Biochemist: The target is the cyclophilin-like domain-containing protein from Gammaproteobacteria, and the binder is a nanobody, numbered straight along its chain.
Target sequence: MKSLSMAGTLRRLCFVLAVQGSVGSVMAQAESSSTKEDAVNTETEIILDIDGSIVHVSLEDSAATRDFLAQLPLTLSFGDYHGIEKVSDLPSRLSTEGAPAGFDPQVGSFTYYAPWGNLAIFYRDFGYSRSLVNLGTVTSGLEHLSQSDSFTATISVAR
Starting nanobody sequence: QVQLQESGGGLVQPGGSLRLSCAASGRIDSRTILGWFRQAPGKGREFVASISWSLDFTDYTDSVKGRFTISRDNAKNTMYLQMNNLKPEDTATYYCARVKRLYSPDYESGADHWGQGTQVTVSS

Co-folded model of the target and the binder:
Amino acid sequence: MKSLSMAGTLRRLCFVLAVQGSVGSVMAQAESSSTKEDAVNTETEIILDIDGSIVHVSLEDSAATRDFLAQLPLTLSFGDYHGIEKVSDLPSRLSTEGAPAGFDPQVGSFTYYAPWGNLAIFYRDFGYSRSLVNLGTVTSGLEHLSQSDSFTATISVAR
Amino acid sequence: QVQLQESGGGLVQPGGSLRLSCAASGRIDSRTILGWFRQAPGKGREFVASISWSLDFTDYTDSVKGRFTISRDNAKNTMYLQMNNLKPEDTATYYCARVKRLYSPDYESGADHWGQGTQVTVSS
């Protein structure tokens, strides 16, 4: 399994095997050719570990998410922004090549605000924002983001 | 506290160029976004371009991409807009602004300081 998402964005949900027993999505097992792998548009699962409380996020495949994944694992401090989202500065900027001019986030959107170089994870609805880049969506554990005004999370690829 | 002043506007023929300057007095902190906006007669004010004061980030509205270039000189506390291949529809009063954020569809509500504006007129 593996999953192979091609030209589309936001369309495919592809889980790296990370959590057992919950939803039961699995992909794995390959051998033989050691050439390039995998699929464009394959979604990658990451987790945020907040003192043992786990938030799962599914990332789309883009220049921005590839740059983000290259920085993981990260331990970041998140603060609250206006009761709508949690934010944390990234150590390195993400490429916005190929990204739309802006994005209209929904509850659970996992995003990057390019002008400030920060992650922004929405736990309430918000309007269209220029220079906001979609990276993916929280798939479980969203409630852990709104329990306090700030928290520290360790972000890693699931598994 | 910060004051912004535009300069460099004028009358130019289609295809011509102008360079606008926005000089700031007072402190501009590292998380500031500066932007250019414009208002044509009978229209609302619209976003043109923005630049992060500390990061390598710029953004442009679609109608000016490839023709306008925003830049900054932090030592002079100044932002610039190089406008090339000007068209009659670029005619407007141009404003610089300090922008707190661009998250909202109402970009003007994200700006907390505005310059007085400089007129750009493109006509033959």
């Amino acid at each position: 399994m593996k999953s192979l998402s091609m030209a589309g964005t936001l369309r495919r949900l592809c889980f790296v095997l990370a959590v057992q027993g919950s939803v039961g999505s699995v992909m794995a097992q390959a051998e033989s050719s050691s050439t390039k792998e995998d699929a464009v548009n394959t979604e990658t699962e990451i987790i945020l570990d907040i003192d043992g409380s786990i938030v799962h996020v599914s990332l789309e495949d883009s220049a921005a998410t590839r740059d983000f994944l290259a920085q993981l694992p990260l331990t970041l401090s998140f603060g609250d922004y206006h009761g709508i989202e949690k934010v944390s500065d990234l150590p390195s900027r993400l490429s916005t090549e190929g990204a739309p001019a802006g994005f209209d986030p929904q509850v659970g959107s996992f995003t990057y605000y390019a002008p400030w170089g920060n992650l922004a994870i929405f736990y309430r609805d918000f309007g269209y924002s220029r220079s906001l880049v979609n990276l993916g969506t929280v798939t479980s554990g969203l409630e852990h983001l709104s329990q306090s005004d700030s928290f520290t999370a360790t972000i890693s690829v699931a598994r | 506290q910060v004051q912004l002043q535009e300069s460099g506007g004028g009358l130019v023929q289609p295809g011509g160029s102008l360079r606008l300057s926005c000089a700031a007095s007072g402190r501009i902190d590292s998380r500031t976004i500066l932007g250019w906006f414009r208002q044509a007669p009978g229209k609302g004010r619209e976003f043109v371009a923005s630049i992060s004061w500390s990061l390598d980030f710029t953004d442009y509205t679609d109608s000016v991409k490839g023709r306008f270039t925003i830049s900054r000189d932090n030592a002079k506390n100044t932002m610039y807009l190089q406008m090339n291949n000007l068209k009659p529809e670029d005619t407007a009063t141009y404003y610089c602004a300090r922008v707190k954020r661009l998250y909202s569809p109402d970009y003007e509500s994200g700006a907390d300081h505005w310059g007085q504006g400089t007129q750009v007129t493109v006509s033959s």
Every structure and every binding outcome we discuss comes from a prediction model; none has been measured at the bench.

Biochemist: The first round makes three swaps: Arg31→Tyr in CDR1, Phe57→Arg in CDR2 and Tyr107→Phe in CDR3. In the starting design, Arg31 makes a backbone hydrogen bond to the target's Trp116, Phe57 lies against the target's Ala114, Pro115 and Ser131, and Tyr107 rests on its Arg130. How is the thermodynamic favourability of binding affected?

Structural biologist: It is predicted to go down, by a large margin, so the starting design remains the running best. The model gives no trustworthy placement for the new side chains. One plausible factor is Arg57, which puts a charge where an aromatic ring had covered Ala114 and Pro115, but the three swaps can't be separated.

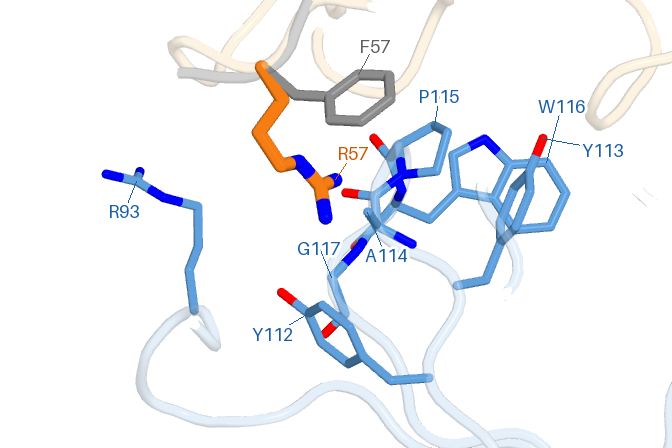
Close-up of Phe57→Arg laid onto the earlier design's pose, with the old side chain gray, the new one orange and target residues, including Ala114, Pro115 and Trp116, in blue. Here and below, any dashes link polar atoms that lie close in one sampled model; only those that persist from model to model count as bonds in the text.

Biochemist: Next, Phe57→Trp comes with two CDR3 swaps, Tyr103→Trp and Ser104→Ile. Tyr103 is busy: it packs against the target's Tyr81, Tyr113, Phe126 and Ser129, and hydrogen-bonds to Glu85 and, through its backbone, to Ser129. Ser104 only grazes Phe126, Tyr128 and Ser129. Is this variant a stronger binder?

Structural biologist: No, it is predicted to be a much weaker one, and the running best stays put. Where the new residues sit is too uncertain to read. Perhaps two bulkier side chains in a row are hard for that stretch of CDR3 to fit, though Trp57 was changed too.

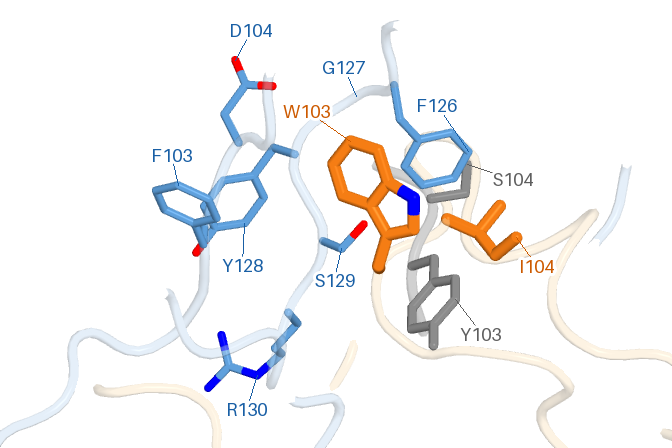
Close-up of Tyr103→Trp and Ser104→Ile laid onto the earlier design's pose, with target residues including Phe126, Tyr128 and Ser129.

Biochemist: Now a single swap at that busy position, Tyr103→Gly, which removes the whole side chain. What is the net effect on binding when the running best is altered this way?

Structural biologist: A net loss, by prediction, and a plain one. The variant's own contacts can't be read with confidence. Still, glycine has no ring to lay against Tyr81, Tyr113 and Phe126 and no hydroxyl to offer Glu85, which probably accounts for the drop. Tyr103 stays.

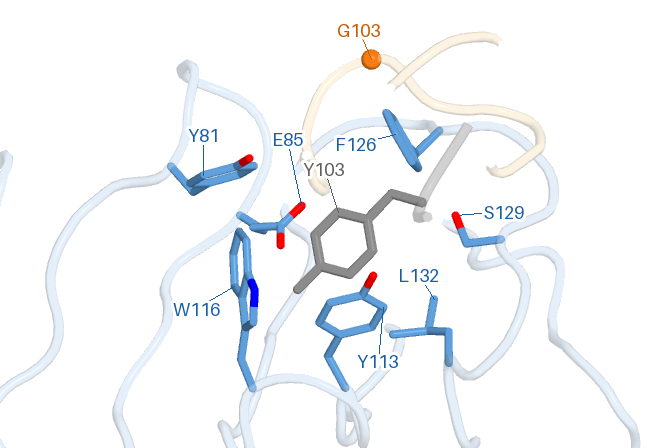
Close-up of Tyr103→Gly laid onto the earlier design's pose, with target residues including Tyr81, Glu85, Tyr113 and Phe126.

Biochemist: The next round combines Ile33→Tyr in CDR1, Asp56→Ser in CDR2 and Leu102→Ile in CDR3. Ile33 nestles against the target's Tyr113, Pro115 and Trp116. Asp56 just reaches Arg93. Leu102 uses its backbone to hydrogen-bond with Tyr113 and with the backbone of Arg130. Does the change cost us anything in binding to the target?

Structural biologist: Yes, the model expects binding to be lost, so none of the three is kept. It does not settle on a dependable arrangement for them. Tyrosine is larger and more polar than isoleucine, so crowding at position 33 is a reasonable suspicion, but no more than that in a triple swap.

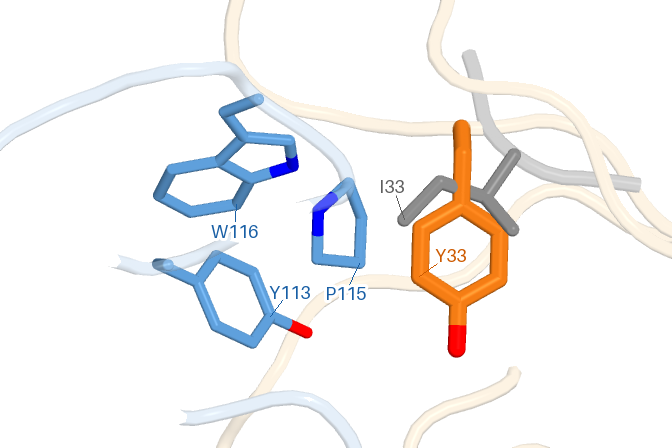
Close-up of Ile33→Tyr, with the target's Tyr113, Pro115 and Trp116.

Biochemist: Leu102→Val comes alone this time, a slightly smaller greasy side chain in place of the leucine. How does it affect the favourability of binding?

Structural biologist: Predicted favourability is essentially unaffected, and the running best keeps its leucine. Oddly, Val102 is modelled with little more than a light touch on Phe126, and the backbone hydrogen bonds are no longer seen. The contacts therefore don't explain why binding holds.

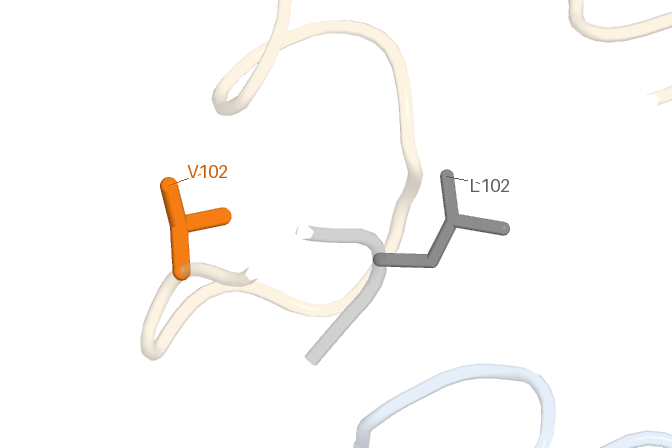
Close-up of Leu102→Val, with the old binder laid onto the new pose and no target residue near enough to be drawn.

Biochemist: Back to CDR2 for Phe57→Pro on its own. The phenylalanine still covers Ala114, Pro115 and Ser131 of the target. Is the proline variant a stronger binder?

Structural biologist: No, it is predicted to be plainly weaker, and Phe57 remains. The proline's position is not modelled reliably. The likely reason is size and shape: proline is small and has no aromatic face to spread over that patch.

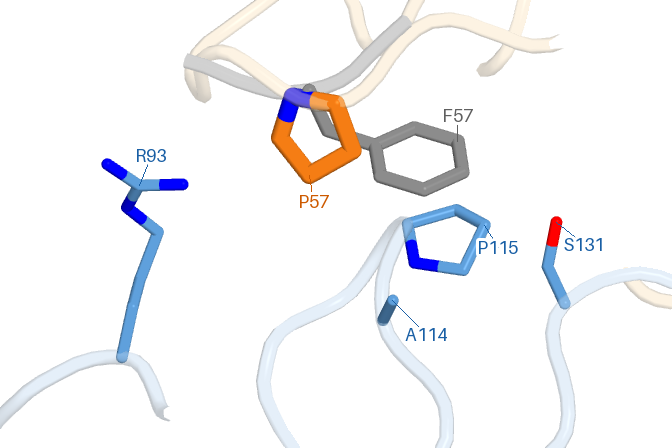
Close-up of Phe57→Pro, with the target's Arg93, Ala114, Pro115 and Ser131.

Biochemist: The same Phe57→Pro now appears with Ser52→Phe, also in CDR2, and Arg101→Ser in CDR3. Ser52's side chain hydrogen-bonds to the backbone of the target's Pro115. Arg101 hydrogen-bonds to Tyr81 and lies along Tyr81 and Trp116. What is the net effect of this trio?

Structural biologist: A large net loss in predicted binding, with the running best unchanged. No clear set of new contacts emerges. Pro57 alone was already unfavourable; the others may add to it, since phenylalanine can't replace serine's side-chain hydrogen bond and serine is far shorter than arginine.

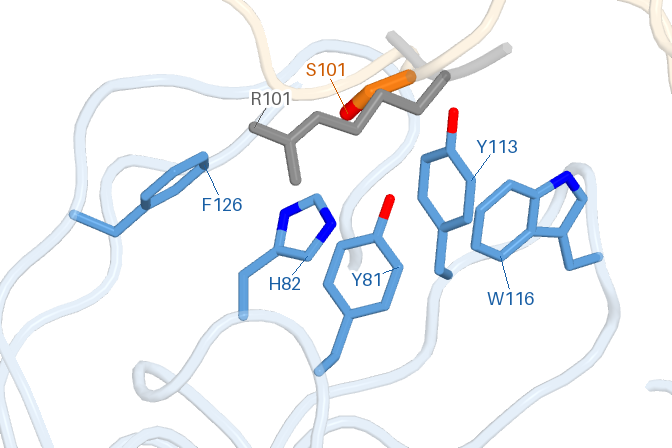
Close-up of Arg101→Ser laid onto the earlier design's pose, with target residues including Tyr81, Tyr113 and Trp116.

Biochemist: Phe57→Trp also gets a round to itself, trading one aromatic ring for a larger one. Does it cost us anything?

Structural biologist: No real cost; predicted binding holds at about the same level, so phenylalanine stays in the running best. Trp57 covers the same three residues, Ala114, Pro115 and Ser131, although Arg31's backbone hydrogen bond to Trp116 disappears. It seems that a flat aromatic side chain is what this patch accepts.

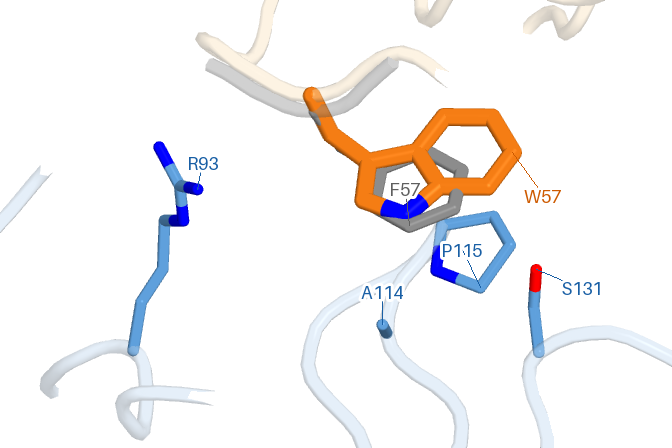
Close-up of Phe57→Trp, with the target's Arg93, Ala114, Pro115 and Ser131.

Biochemist: Ser104→Gly is next, alone in CDR3. The serine only skims Phe126, Tyr128 and Ser129. How is favourability affected?

Structural biologist: It is predicted to go up, so Gly104 is carried forward in a new running best. Gly104 now forms a backbone-to-backbone hydrogen bond with the target's Tyr128, and Tyr107 packs against that same tyrosine. In exchange, Arg101 leaves Trp116 and Tyr103 leaves Tyr81. Glycine's extra flexibility may let the loop settle closer.

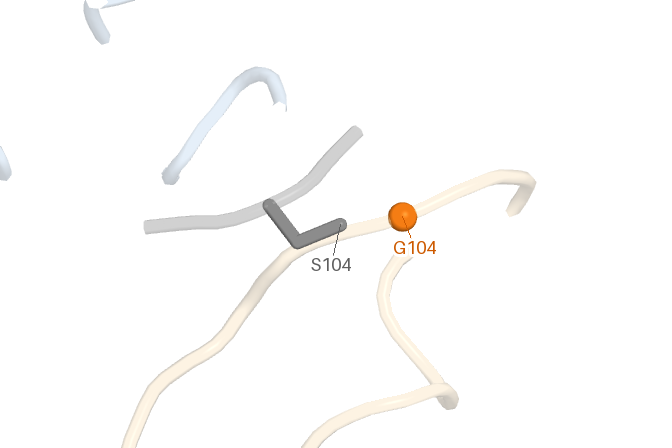
Close-up of Ser104→Gly, with the old binder laid onto the new pose and no target residue near enough to be drawn.

Biochemist: With Gly104 in place, Tyr103→Gly comes round again. Tyr103 now packs only on the target's Phe126. Is this variant a stronger binder than the new running best?

Structural biologist: No, it is again predicted to be weaker, so Tyr103 stays. Gly103 only brushes Tyr128 and Ser129, and Lys100 loses its backbone hydrogen bond to Trp116. Losing the ring against Phe126 is the simplest explanation.

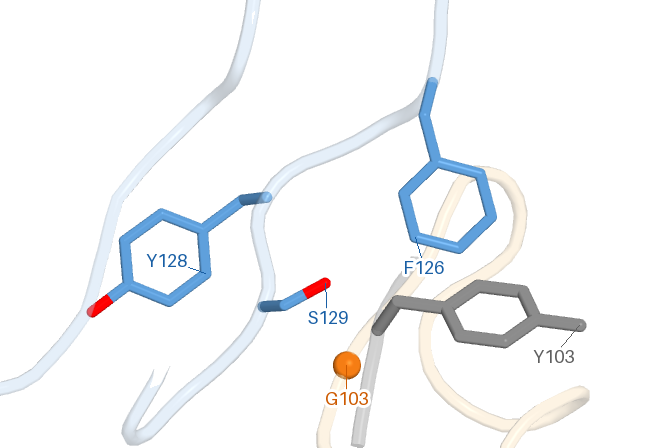
Close-up of Tyr103→Gly, with the target's Phe126, Tyr128 and Ser129.

Biochemist: Three swaps again: Asp59→Gly in CDR2, with Arg101→Gln and Leu102→Asp in CDR3. Asp59 forms a salt bridge with the target's Arg130 and a hydrogen bond to Ser131. Arg101 now pairs with Glu85 and packs on Tyr81, Tyr113 and Phe126. Leu102 packs on Arg130 and keeps a backbone hydrogen bond to Tyr113. What is the net effect?

Structural biologist: A large net loss in modelled binding, and all three are dropped. The replacement contacts are too poorly defined to describe. Neither glycine nor glutamine carries a charge, so both salt bridges would be gone, which probably matters, though no single swap can be blamed.

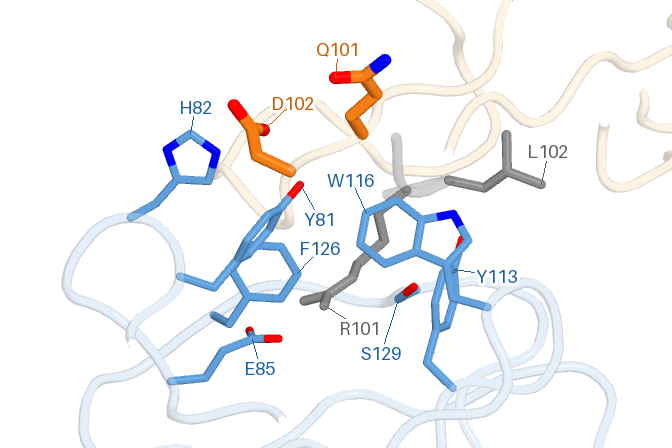
Close-up of Arg101→Gln and Leu102→Asp, with target residues including Tyr81, Glu85, Tyr113 and Phe126.

Biochemist: Now Ile33→Asn in CDR1 joins Leu55→Glu and Asp59→Ser in CDR2. Ile33 still sits on Tyr113, Pro115 and Trp116, Leu55 packs on Trp116, and Asp59 holds Arg130 and Ser131. Does this cost us anything in binding?

Structural biologist: Yes, a great deal by prediction, and the running best stands. The new side chains can't be placed with any certainty. Two greasy residues beside Trp116 become polar or charged while Arg130 loses its acidic partner; any of these could contribute.

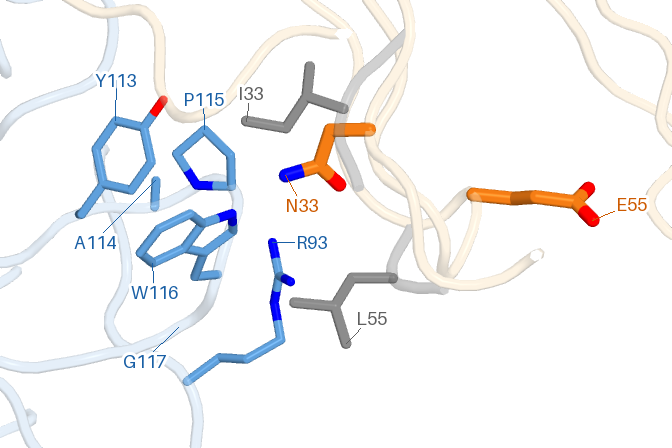
Close-up of Ile33→Asn and Leu55→Glu laid onto the earlier design's pose, with target residues including Tyr113, Pro115 and Trp116.

Biochemist: Asp59→Ser appears again, this time with Phe57→Leu in CDR2 and Leu102→Phe in CDR3. The old residues keep the contacts already described. How does favourability change?

Structural biologist: It is predicted to fall sharply, so nothing is carried forward. The model offers no firm view of the new contacts. Serine's lack of charge opposite Arg130 is a fair suspect, but leucine's missing aromatic ring at 57 could matter as well.

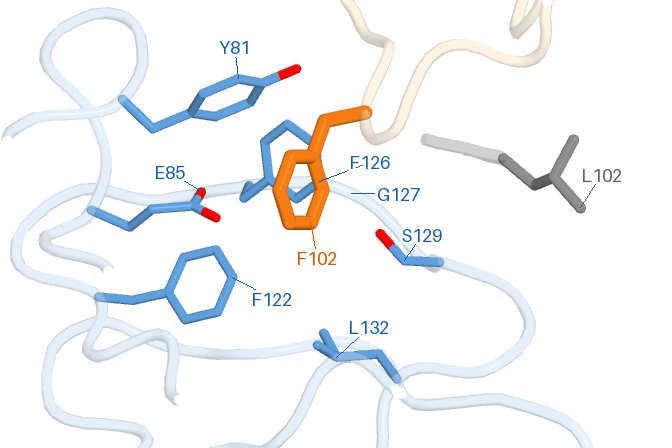
Close-up of Leu102→Phe laid onto the earlier design's pose, with target residues including Tyr81, Phe122, Phe126 and Ser129.

Biochemist: Tyr103→Gly returns with two CDR3 companions, Lys100→Leu and Pro105→Gly. Lys100 offers a backbone hydrogen bond to Trp116, Tyr103 packs on Phe126, and Pro105 has no steady contact with the target. Is this variant a stronger binder?

Structural biologist: Yes, it is predicted to be stronger, and all three swaps join Gly104 in the running best. Gly105 makes backbone-to-backbone hydrogen bonds with Tyr128 and Arg130, Asp106 gains a salt bridge with Arg130, and Tyr107 hydrogen-bonds to Ser131. Some contacts go, including Gly104's bond to Tyr128. Since Gly103 alone was unfavourable twice, the benefit seems to depend on its company, perhaps because the glycines let the loop rearrange.

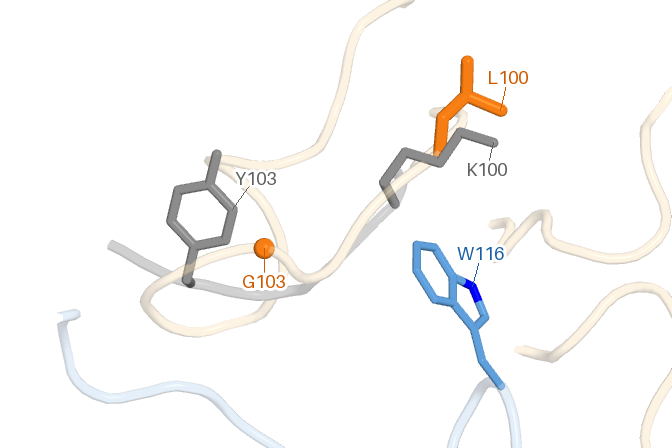
Close-up of Tyr103→Gly and Lys100→Leu, with the old binder laid onto the new pose and the target's Trp116.

Biochemist: The next swaps are Leu34→Met in CDR1, Ser54→Lys in CDR2 and Ser109→Gly in CDR3. None of the old residues has a steady contact with the target. What is the net effect?

Structural biologist: A net gain in predicted binding, so all three are carried forward. Yet none of the new residues touches the target steadily either. The contacts don't explain the improvement, and the credit can't be divided.

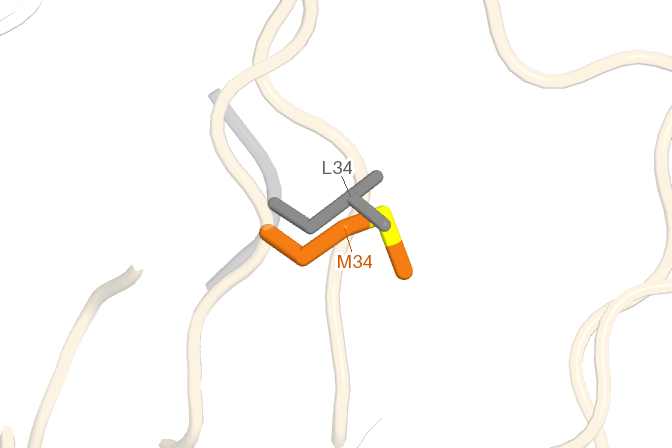
Close-up of Leu34→Met, with no target residue near enough to be drawn.

Biochemist: Arg31→Ser, Asp56→Gly and Leu102→Trp come together next. Arg31 now has a salt bridge with the target's Asp89 as well as packing and a backbone hydrogen bond at Trp116. Asp56 barely reaches Arg93. Leu102 packs on Tyr113, Phe122, Phe126 and Ser129, with a backbone hydrogen bond to Tyr81. Does this cost us anything?

Structural biologist: No clear cost; predicted binding stays about level, and the running best is kept as it was. Trp102 spreads over many more residues, including Tyr81, Trp116 and Leu132, while Ser31 keeps only its backbone hydrogen bond. The tryptophan's larger surface may offset the lost salt bridge.

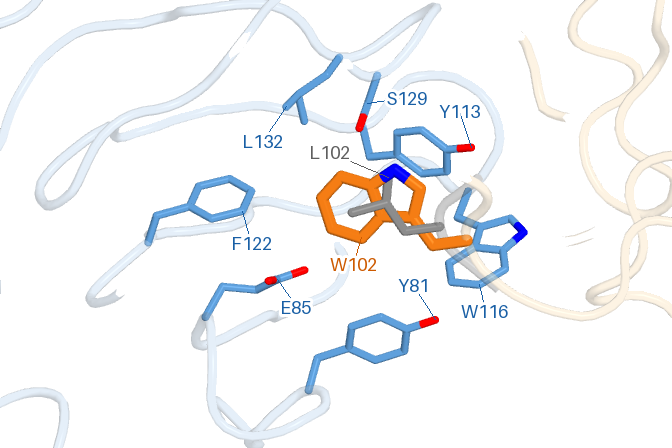
Close-up of Leu102→Trp, with target residues including Tyr81, Tyr113, Trp116 and Phe122.

Biochemist: Glu108→Asp is a single swap in CDR3, at a residue with no steady target contact. How is favourability affected?

Structural biologist: It is predicted to be unaffected, so Glu108 remains. Asp108 has no steady contact either, and the acidic charge is preserved, which fits the lack of change.

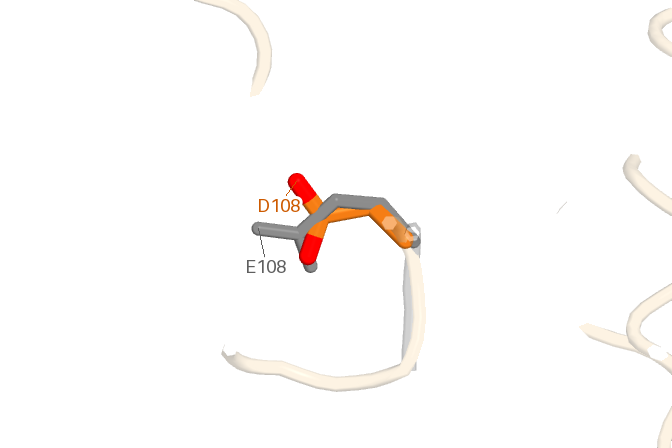
Close-up of Glu108→Asp, with no target residue near enough to be drawn.

Biochemist: Finally for CDR1 and CDR3 together: Ile33→Val, Leu102→Pro and Gly104→Ser. Ile33 and Leu102 keep the packing just described, and Gly104 lightly touches Phe126, Tyr128 and Ser129. Is this variant stronger?

Structural biologist: No, it is predicted to be far weaker, and the running best holds. Val33 reaches only Pro115, Pro102 loses Phe122 and the hydrogen bond to Tyr81, and Gly105 loses both its backbone bonds. Proline's rigidity may disturb the loop, but the three effects are entangled.

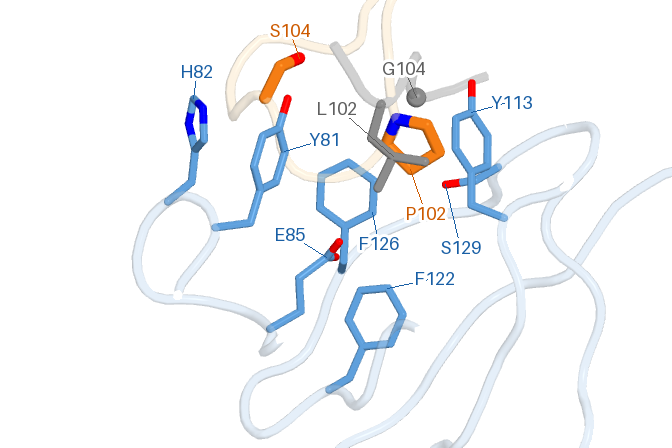
Close-up of Leu102→Pro and Gly104→Ser, with target residues including Tyr81, Tyr113, Phe122 and Phe126.

Biochemist: So which design stands at the end?

Structural biologist: The one carrying Leu34→Met, Ser54→Lys, Lys100→Leu, Tyr103→Gly, Ser104→Gly, Pro105→Gly and Ser109→Gly. It is predicted to bind far better than the start, with moderate confidence in its interface.
Final nanobody sequence: QVQLQESGGGLVQPGGSLRLSCAASGRIDSRTIMGWFRQAPGKGREFVASISWKLDFTDYTDSVKGRFTISRDNAKNTMYLQMNNLKPEDTATYYCARVLRLGGGDYEGGADHWGQGTQVTVSS

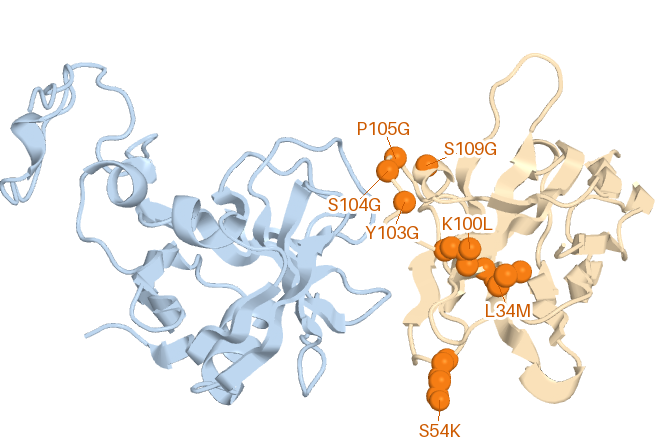
The whole final complex, with the target pale blue, the binder pale orange and the side chains that differ from the start shown as orange spheres.

Biochemist: What does this target want from a binder?

Structural biologist: The predictions favor a flat aromatic at 57 over Ala114 and Pro115: tryptophan matches phenylalanine, while proline alone is worse. Near Trp116, they favor greasy residues at 33 and 55; every replacement tried there loses, though always in company. For Arg130, keep acidic partners: Asp59, whose replacements appear only in losing combinations, and Asp106 in the final design.

Biochemist: And CDR3?

Structural biologist: Position 102 tolerates valine, and tryptophan in one combination, whereas isoleucine, aspartate, phenylalanine and proline appear only in losing sets. Glycine at 104 is favored on its own. Glycine at 103 is favored only alongside Leu100 and Gly105, so the loop is best judged as a unit. Avoid removing Tyr103 by itself, and be wary of bulk at 103 and 104 or of uncharged replacements for Arg101, since those cautions rest on combined swaps. The gain from Met34, Lys54 and Gly109 remains unexplained, a reminder that contacts don't tell the whole story.